# Side-chain replacements in a minibinder against a Clostridium nucleotidyltransferase

Target, a nucleotidyltransferase from Clostridium: MKLEEKLGIKKELLIQIQKTFSKFKNVDRAVVFGSRARGDYKYNSDIDIAILGDDITSRDFNSICDGLNQLNTAFTFDTLNMKNISKTGLKDNIEREGIVIYDAGES

Starting minibinder: SLLARAQAAAENLKRLFKEGGVDGEPARELQEKIEDFLNTLTPEAARDLVKAAKKFMKKVDDGEIELTPEQKKALSEFIEAGHKYVEASN

Here is the predicted structure of the unmutated complex.
């Protein structure tokens, strides 16, 4: 199954999301979690994304969120920096169930 | 058409919110985006309205705002129709 089909979004949107992350060299990976990762999303469910990277600044994080929110789509994004997650249950779920959608080491 | 469905749903939402006297700052902001969509009928205005409508629905679900079942249904129906219109226009 293609990644965009598993996530319930168009290929073009997935490419735009990946391009948004590619503008920020300190983002190592981005992972979709929540209903889109589990496959129990509704047609209008948020796209929950956790980003990973050692040196993601607050300014970069805010710019990433703004960039995603400006994409031409009706979907809304709920973006988290993995480093800032204090709840171990949420962090464990993301690590176990998350679907990698962006990896800076892949070209 | 998807536009016609989104337009009809927005018109119904506008009517029910006006008739029911839905007010307050979140309602005024939503109503402004309803008017912008109905005056332009562009995917961009629909996108902005859908996002505002989803935010408004979260306030309803959290209990900050009370809607009648008919008003809540109208909001949900617009979100669905608007979302489909925007995504088909991409």
């Amino acid at each position: 199954m293609k990644l965009e089909e598993k996530l319930g979004i168009k290929k073009e949107l997935l490419i735009q999301i990946q391009k948004t992350f590619s503008k920020f060299k300190n983002v190592d990976r981005a992972v979709v979690f929540g209903s889109r990762a589990r496959g129990d999303y509704k047609y209008n469910s948020d796209i929950d994304i956790a980003i990973l990277g050692d040196d993601i600044t607050s300014r970069d994080f805010n710019s990433i969120c703004d960039g995603l929110n400006q994409l031409n789509t009706a979907f809304t994004f709920d973006t988290l920096n993995m480093k800032n997650i204090s709840k171990t249950g949420l962090k464990d779920n993301i690590e176990r169930e998350g679907i990698v959608i962006y990896d800076a080491g892949e070209s | 058409s998807l536009l016609a469905r989104a337009q009809a749903a927005a018109e119904n939402l506008k009517r029910l919110f006006k008739e029911g006297g839905v007010d307050g700052e979140p309602a005024r902001e939503l109503q402004e985006k309803i008017e912008d969509f109905l005056n332009t009928l562009t995917p961009e205005a629909a996108r902005d309205l859908v996002k505002a409508a989803k935010k408004f629905m979260k306030k309803v679900d959290d209990g900050e705002i009370e809607l009648t079942p008919e008003q809540k249904k109208a909001l949900s129906e617009f979100i669905e129709a608007g979302h489909k219109y925007v995504e088909a226009s991409n």

All structures and binding effects described here were computed rather than measured.

## Arg47Phe and His83Gln

Replacing binder Arg47 in helix 3 with phenylalanine and His83 in helix 4 with glutamine was predicted to be severely damaging. Arg47 had rested against target Thr73, while His83 had contacted target Tyr43, Asn44, Ala74 and Phe75 and hydrogen-bonded to the Tyr43 backbone. The variant could not be placed reliably, and neither replacement could be blamed alone. The starting design was retained.

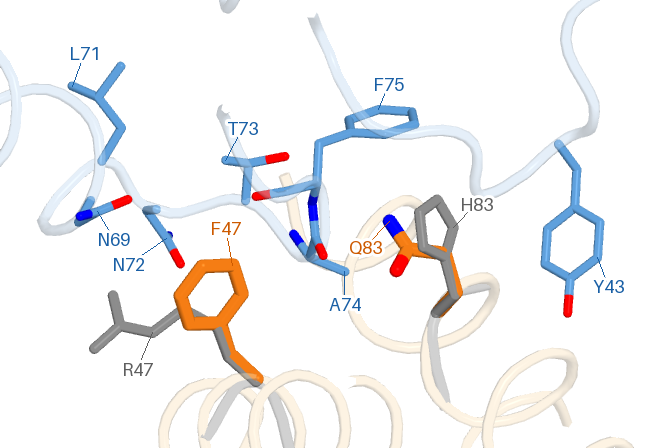
Arg47Phe and His83Gln overlaid on the earlier pose near target Tyr43, Thr73 and Phe75, with old side chains gray, new ones orange and target residues blue. The close-ups each come from a single predicted structure, whose polar contacts are dashed; the discussion ignores those that don't recur across predictions.

## Ile79Leu and Glu80Tyr

With Ile79Leu and Glu80Tyr in helix 4, the modelled interface improved. Position 79 still only grazed the target. Tyr80 preserved the glutamate's backbone hydrogen bond and packing with target Tyr43, whose ring may suit an aromatic neighbor. Binder Lys54 also exchanged its bond to the target Ala74 backbone for a salt bridge with Asp46 and a hydrogen bond to Thr76. The replacements' contributions could not be separated, and both were carried forward.

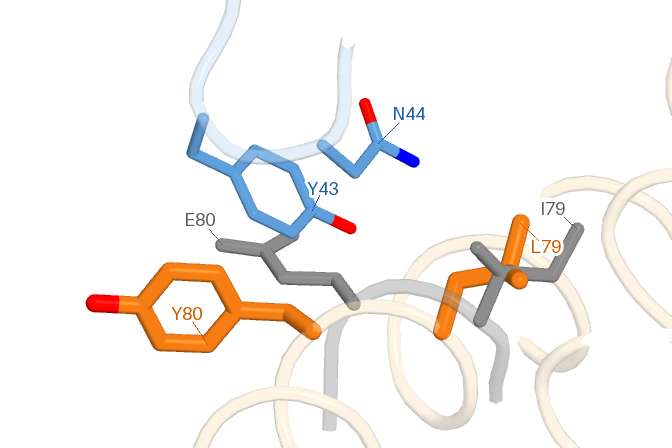
Glu80Tyr and Ile79Leu beside target Tyr43 and Asn44.

## Ser76Asp

Ser76Asp, also in helix 4, was computed to be favorable and joined the best design so far. Serine and aspartate alike merely brushed target Tyr43, so the contacts did not explain the gain.

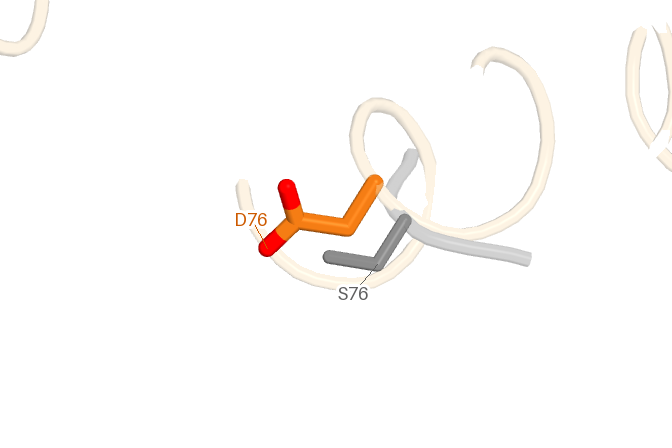
Ser76Asp, with no target residue near enough to be drawn.

## Lys51Leu

The helix 3 replacement Lys51Leu was predicted to be tolerated, with about the same outcome as the best design so far. Leucine could not reproduce the lysine's hydrogen bond to the target Asn69 backbone, and binder Lys54 and Lys58 lost their salt bridges with target Asp46. New bonds from binder Arg47 to the target backbone at Asn69 and Thr73 may have compensated. Lys51 was kept.

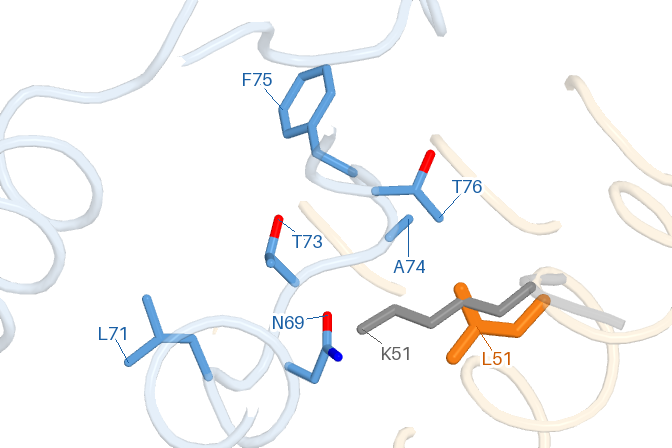
Lys51Leu near target Asn69, Ala74 and Thr76.

## Lys51Glu and Glu87Tyr

Combining Lys51Glu with Glu87Tyr in helix 4 was computed to be highly unfavorable, and the pair was dropped. No dependable binding arrangement emerged. Glutamate could not donate the lysine's hydrogen bond to target Asn69, while tyrosine displaced a carboxylate that had bonded to target Thr73 and the Ala74 backbone. Since leucine had been tolerated at 51, position 87 was a plausible cause, although the charge reversal could also have mattered.

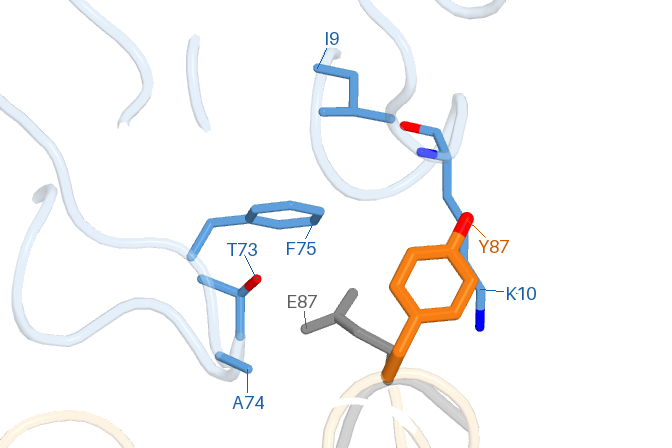
Glu87Tyr overlaid on the earlier pose near target Lys10, Thr73, Ala74 and Phe75.

## Lys58Ile

The modelled interface deteriorated sharply with Lys58Ile in helix 3, so the lysine stayed. Isoleucine could not form its salt bridge with target Asp46, and the binder's placement became uncertain. A positive charge here probably mattered, but the bridge was an incomplete explanation, having vanished in the Lys51Leu design at no evident cost.

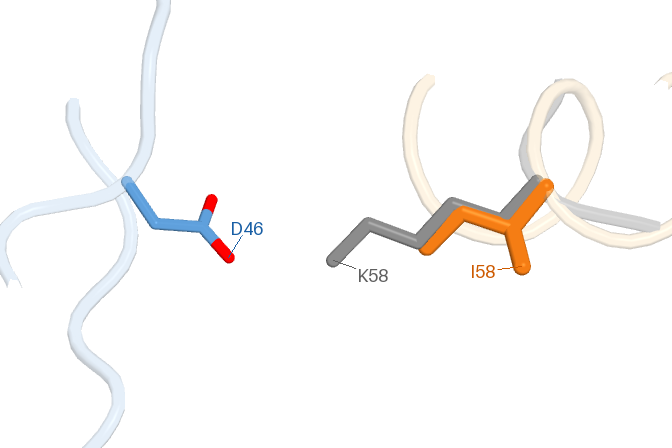
Lys58Ile overlaid on the earlier pose beside target Asp46.

## Asp48His and Lys54His

Together, Asp48His and Lys54His in helix 3 were predicted to be advantageous, and both entered the best design so far. Neither residue at 48 made lasting contact with the target. Lys54 had formed a salt bridge with target Asp46 and hydrogen bonds to Thr76 and the Asn44 backbone. His54 instead lay against Asn44 and Thr76 while hydrogen-bonding to Asp46. Its compact polar ring may have fitted this patch better, despite some packing lost elsewhere, but an indirect contribution from His48 remained possible.

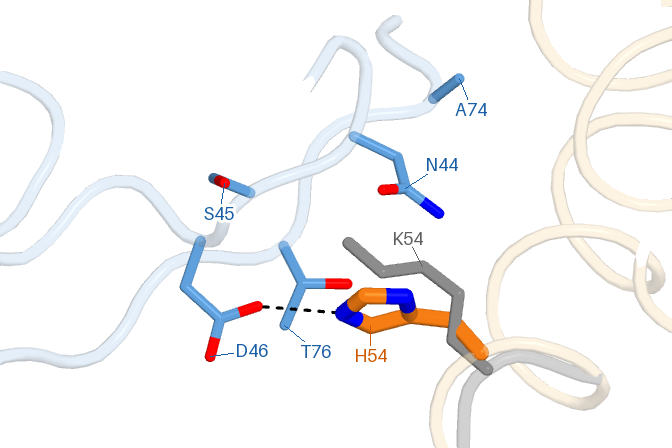
Lys54His among target Asn44, Asp46 and Thr76.

## Leu79Ile and His83Gln

A design carrying Leu79Ile and His83Gln was computed to be strongly unfavorable and was set aside. Leu79 had only skimmed the target, whereas His83 had nestled among target Tyr43, Asn44, Ala74 and Phe75. As in the earlier design containing Gln83, no reliable complex was obtained. Loss of the ring was therefore a likely cause, though glutamine was never tested alone.

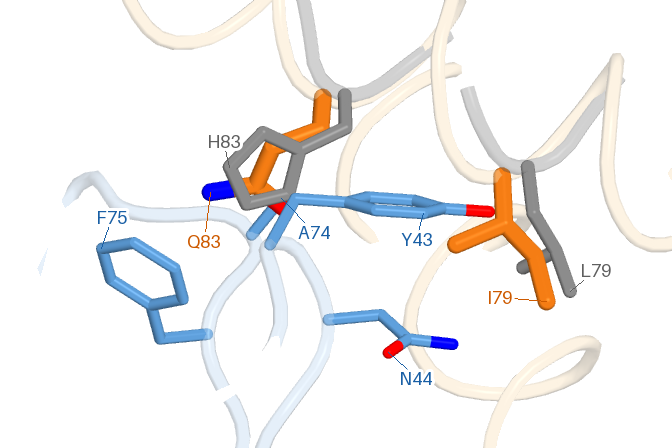
His83Gln and Leu79Ile near target Tyr43, Asn44, Ala74 and Phe75.

## Val50Leu

Val50Leu in helix 3 caused the modelled interface to deteriorate greatly. Valine had scarcely reached target Ala74, and leucine pressed against it. However, binder His54 lost contact with target Thr76, and binder Asn90 lost its hydrogen bond to target Lys10. The extra bulk may have shifted the surfaces out of register, and valine was retained.

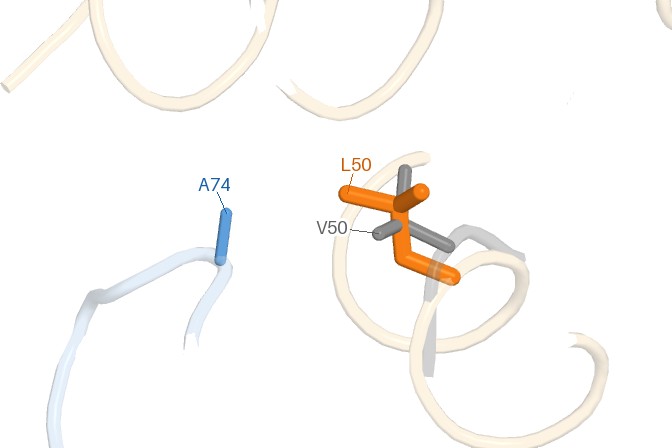
Val50Leu beside target Ala74.

## Arg47Ser and Val86Ile

Arg47Ser with Val86Ile in helix 4 was predicted to be very damaging and was not kept. Arg47 had hydrogen-bonded to target Asn72 and lain along Asn72 and Thr73, whereas serine offered only a bond to the Thr73 backbone. Ile86 extended the valine's contact from target Ala74 to Thr73, but binder Glu87 lost its Thr73 bond and Ala74 packing. Either shortening 47 or enlarging 86 could have disturbed the fit to this target loop.

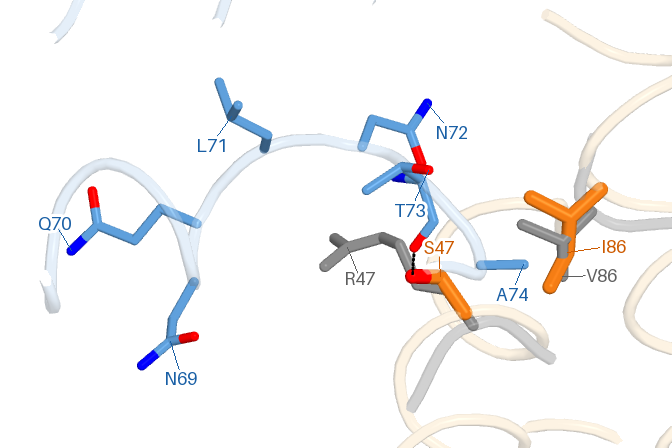
Arg47Ser and Val86Ile along target Asn72, Thr73 and Ala74.

## His83Val

On its own, His83Val was computed to be highly unfavorable, and histidine stayed. Valine still met target Tyr43 and Ala74 but no longer reached Asn44 or Phe75, and binder Tyr80 lost its backbone bond to Tyr43. A small branched side chain apparently filled too little of the site, despite new hydrogen bonds elsewhere.

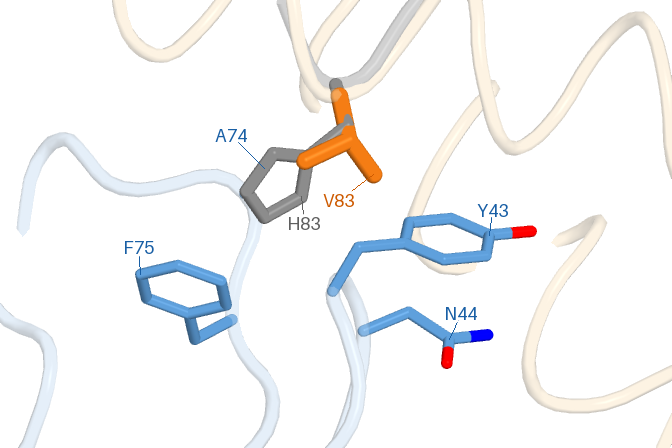
His83Val among target Tyr43, Asn44, Ala74 and Phe75.

## Glu87Asp and Ala88Asp

The modelled interface deteriorated severely when Glu87Asp and Ala88Asp were combined in helix 4, and neither was adopted. Asp87 kept its backbone bond to target Lys10 but lost the glutamate's interactions with Thr73, Ala74 and Phe75. With the same charge and one methylene fewer, it probably lacked the reach. Asp88 gave up the alanine's faint contact with Lys10 and may have added to the penalty.

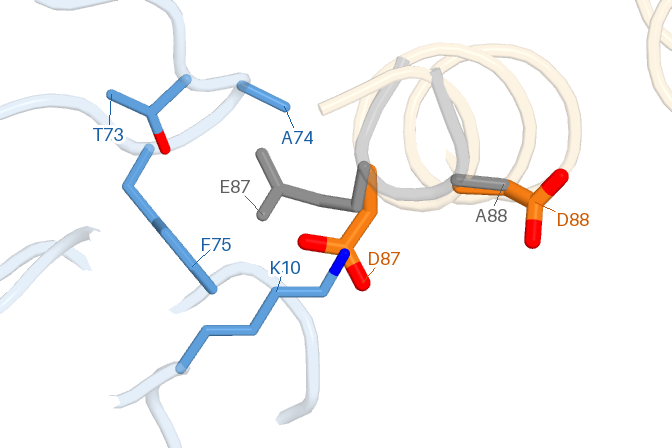
Glu87Asp and Ala88Asp near target Lys10, Thr73, Ala74 and Phe75.

## His83Trp

His83Trp was predicted to be damaging, though less so than valine, and was not retained. Tryptophan maintained contact with target Tyr43, Ala74 and Phe75 but not Asn44, while binder Glu87 lost contact with Phe75. The larger ring seemed to preserve part of the histidine's role while fitting its neighbors less well.

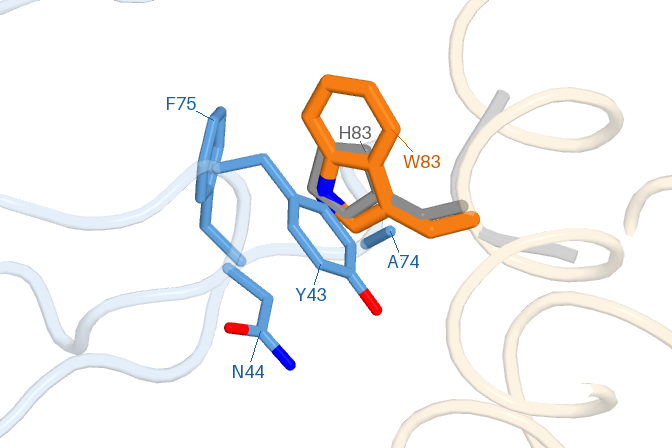
His83Trp among target Tyr43, Asn44, Ala74 and Phe75.

## Arg47Ile and Leu79Ile

Pairing Arg47Ile with Leu79Ile was computed to be very unfavorable, leaving the best design so far unchanged. Ile47 still lay against target Asn72 and Thr73 but lacked the arginine's hydrogen bond, and binder Glu87 disengaged from target Ala74. The light contacts at 79 were unaltered. This suggested that nonpolar contact at 47 was insufficient, without excluding an effect of Ile79.

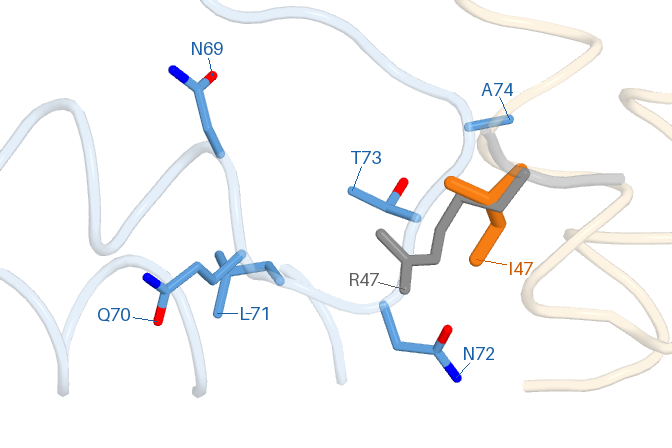
Arg47Ile beside target Asn72 and Thr73.

## Leu79Ile and Asn90Glu

Leu79Ile with Asn90Glu, in the binder's terminal loop, was predicted to be severely damaging, and both were discarded. Asn90 had hydrogen-bonded to target Lys10 and the Asn72 backbone. Glu90 bonded to the target Ala74 backbone instead, while binder Glu87 lost its bonds there and at Thr73. The glutamates may have competed for the same site, although Ile79, still at the edge of the interface, could have contributed.

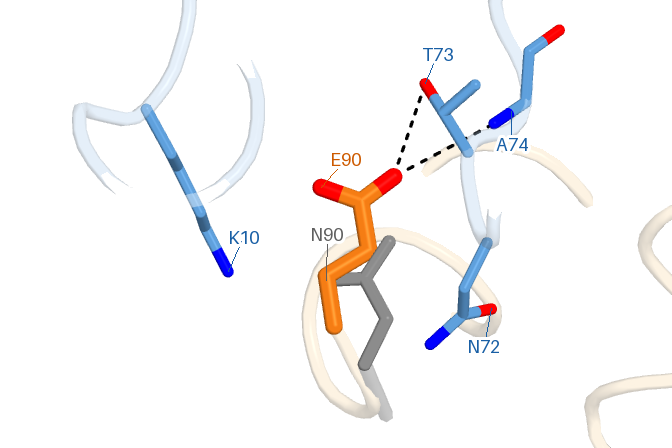
Asn90Glu near target Lys10, Asn72, Thr73 and Ala74.

## Lys51Arg and Glu87Arg

With Lys51Arg and Glu87Arg, the modelled interface deteriorated drastically, and neither was carried forward. The binder could not be positioned with confidence. Arginine preserved the charge at 51, previously facing target Asn69, but reversed it at 87, where it could not accept the glutamate's hydrogen bonds from target Thr73 and Ala74. The latter change seemed the likelier cause.

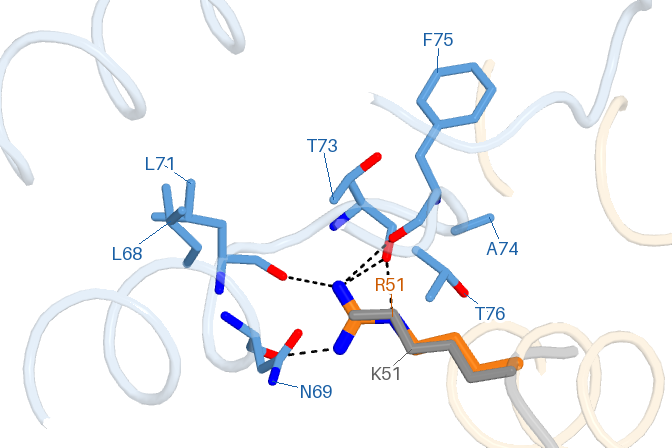
Lys51Arg near target Asn69, Leu71 and Thr76.

## Glu87His

Glu87His alone was computed to be strongly unfavorable, so glutamate was kept. Histidine retained the backbone bond to target Lys10 and leaned against that residue, but abandoned Thr73, Ala74 and Phe75. A new bond from binder His83 to the target Tyr43 backbone did not make up the loss. This isolated replacement supported the inference that Glu87 anchored the target loop.

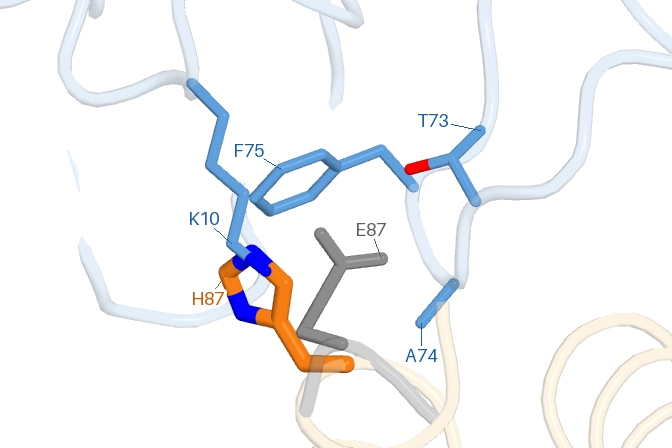
Glu87His near target Lys10, Thr73, Ala74 and Phe75.

## The overall best design and the target's preferences

The best design combined Asp48His, Lys54His, Ser76Asp, Ile79Leu and Glu80Tyr. Its interface was modelled with confidence and was computed to be far more favorable than the starting one.

Final sequence: SLLARAQAAAENLKRLFKEGGVDGEPARELQEKIEDFLNTLTPEAARHLVKAAHKFMKKVDDGEIELTPEQKKALDEFLYAGHKYVEASN

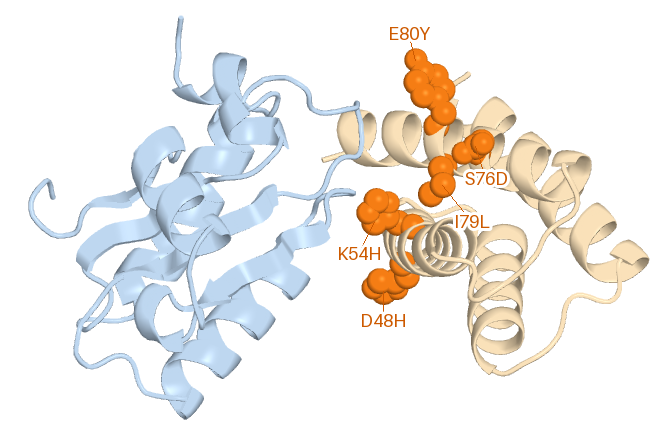
The final complex, with the target pale blue, the binder pale orange and side chains differing from the start as orange spheres.

The predictions favored a binder that met the target's loops with polar side chains of closely matched size. The clearest cases were binder His83, a compact ring among target Tyr43, Asn44, Ala74 and Phe75, and binder Glu87, a carboxylate long enough to reach target Thr73 and the Ala74 backbone. Lysine was preferred at 58, opposite target Asp46, as were valine at 50 and aspartate at 76, whereas position 51 tolerated leucine.

Paired replacements gave more tentative support to binder Arg47 and Asn90 as hydrogen-bonding partners for target Asn72, to His54 beside target Asp46, and to Leu79 and Tyr80 near target Tyr43. The predictions argued against extra bulk at 50, a hydrophobic replacement at 58, a smaller or larger side chain at 83, and shortening or removing the carboxylate at 87.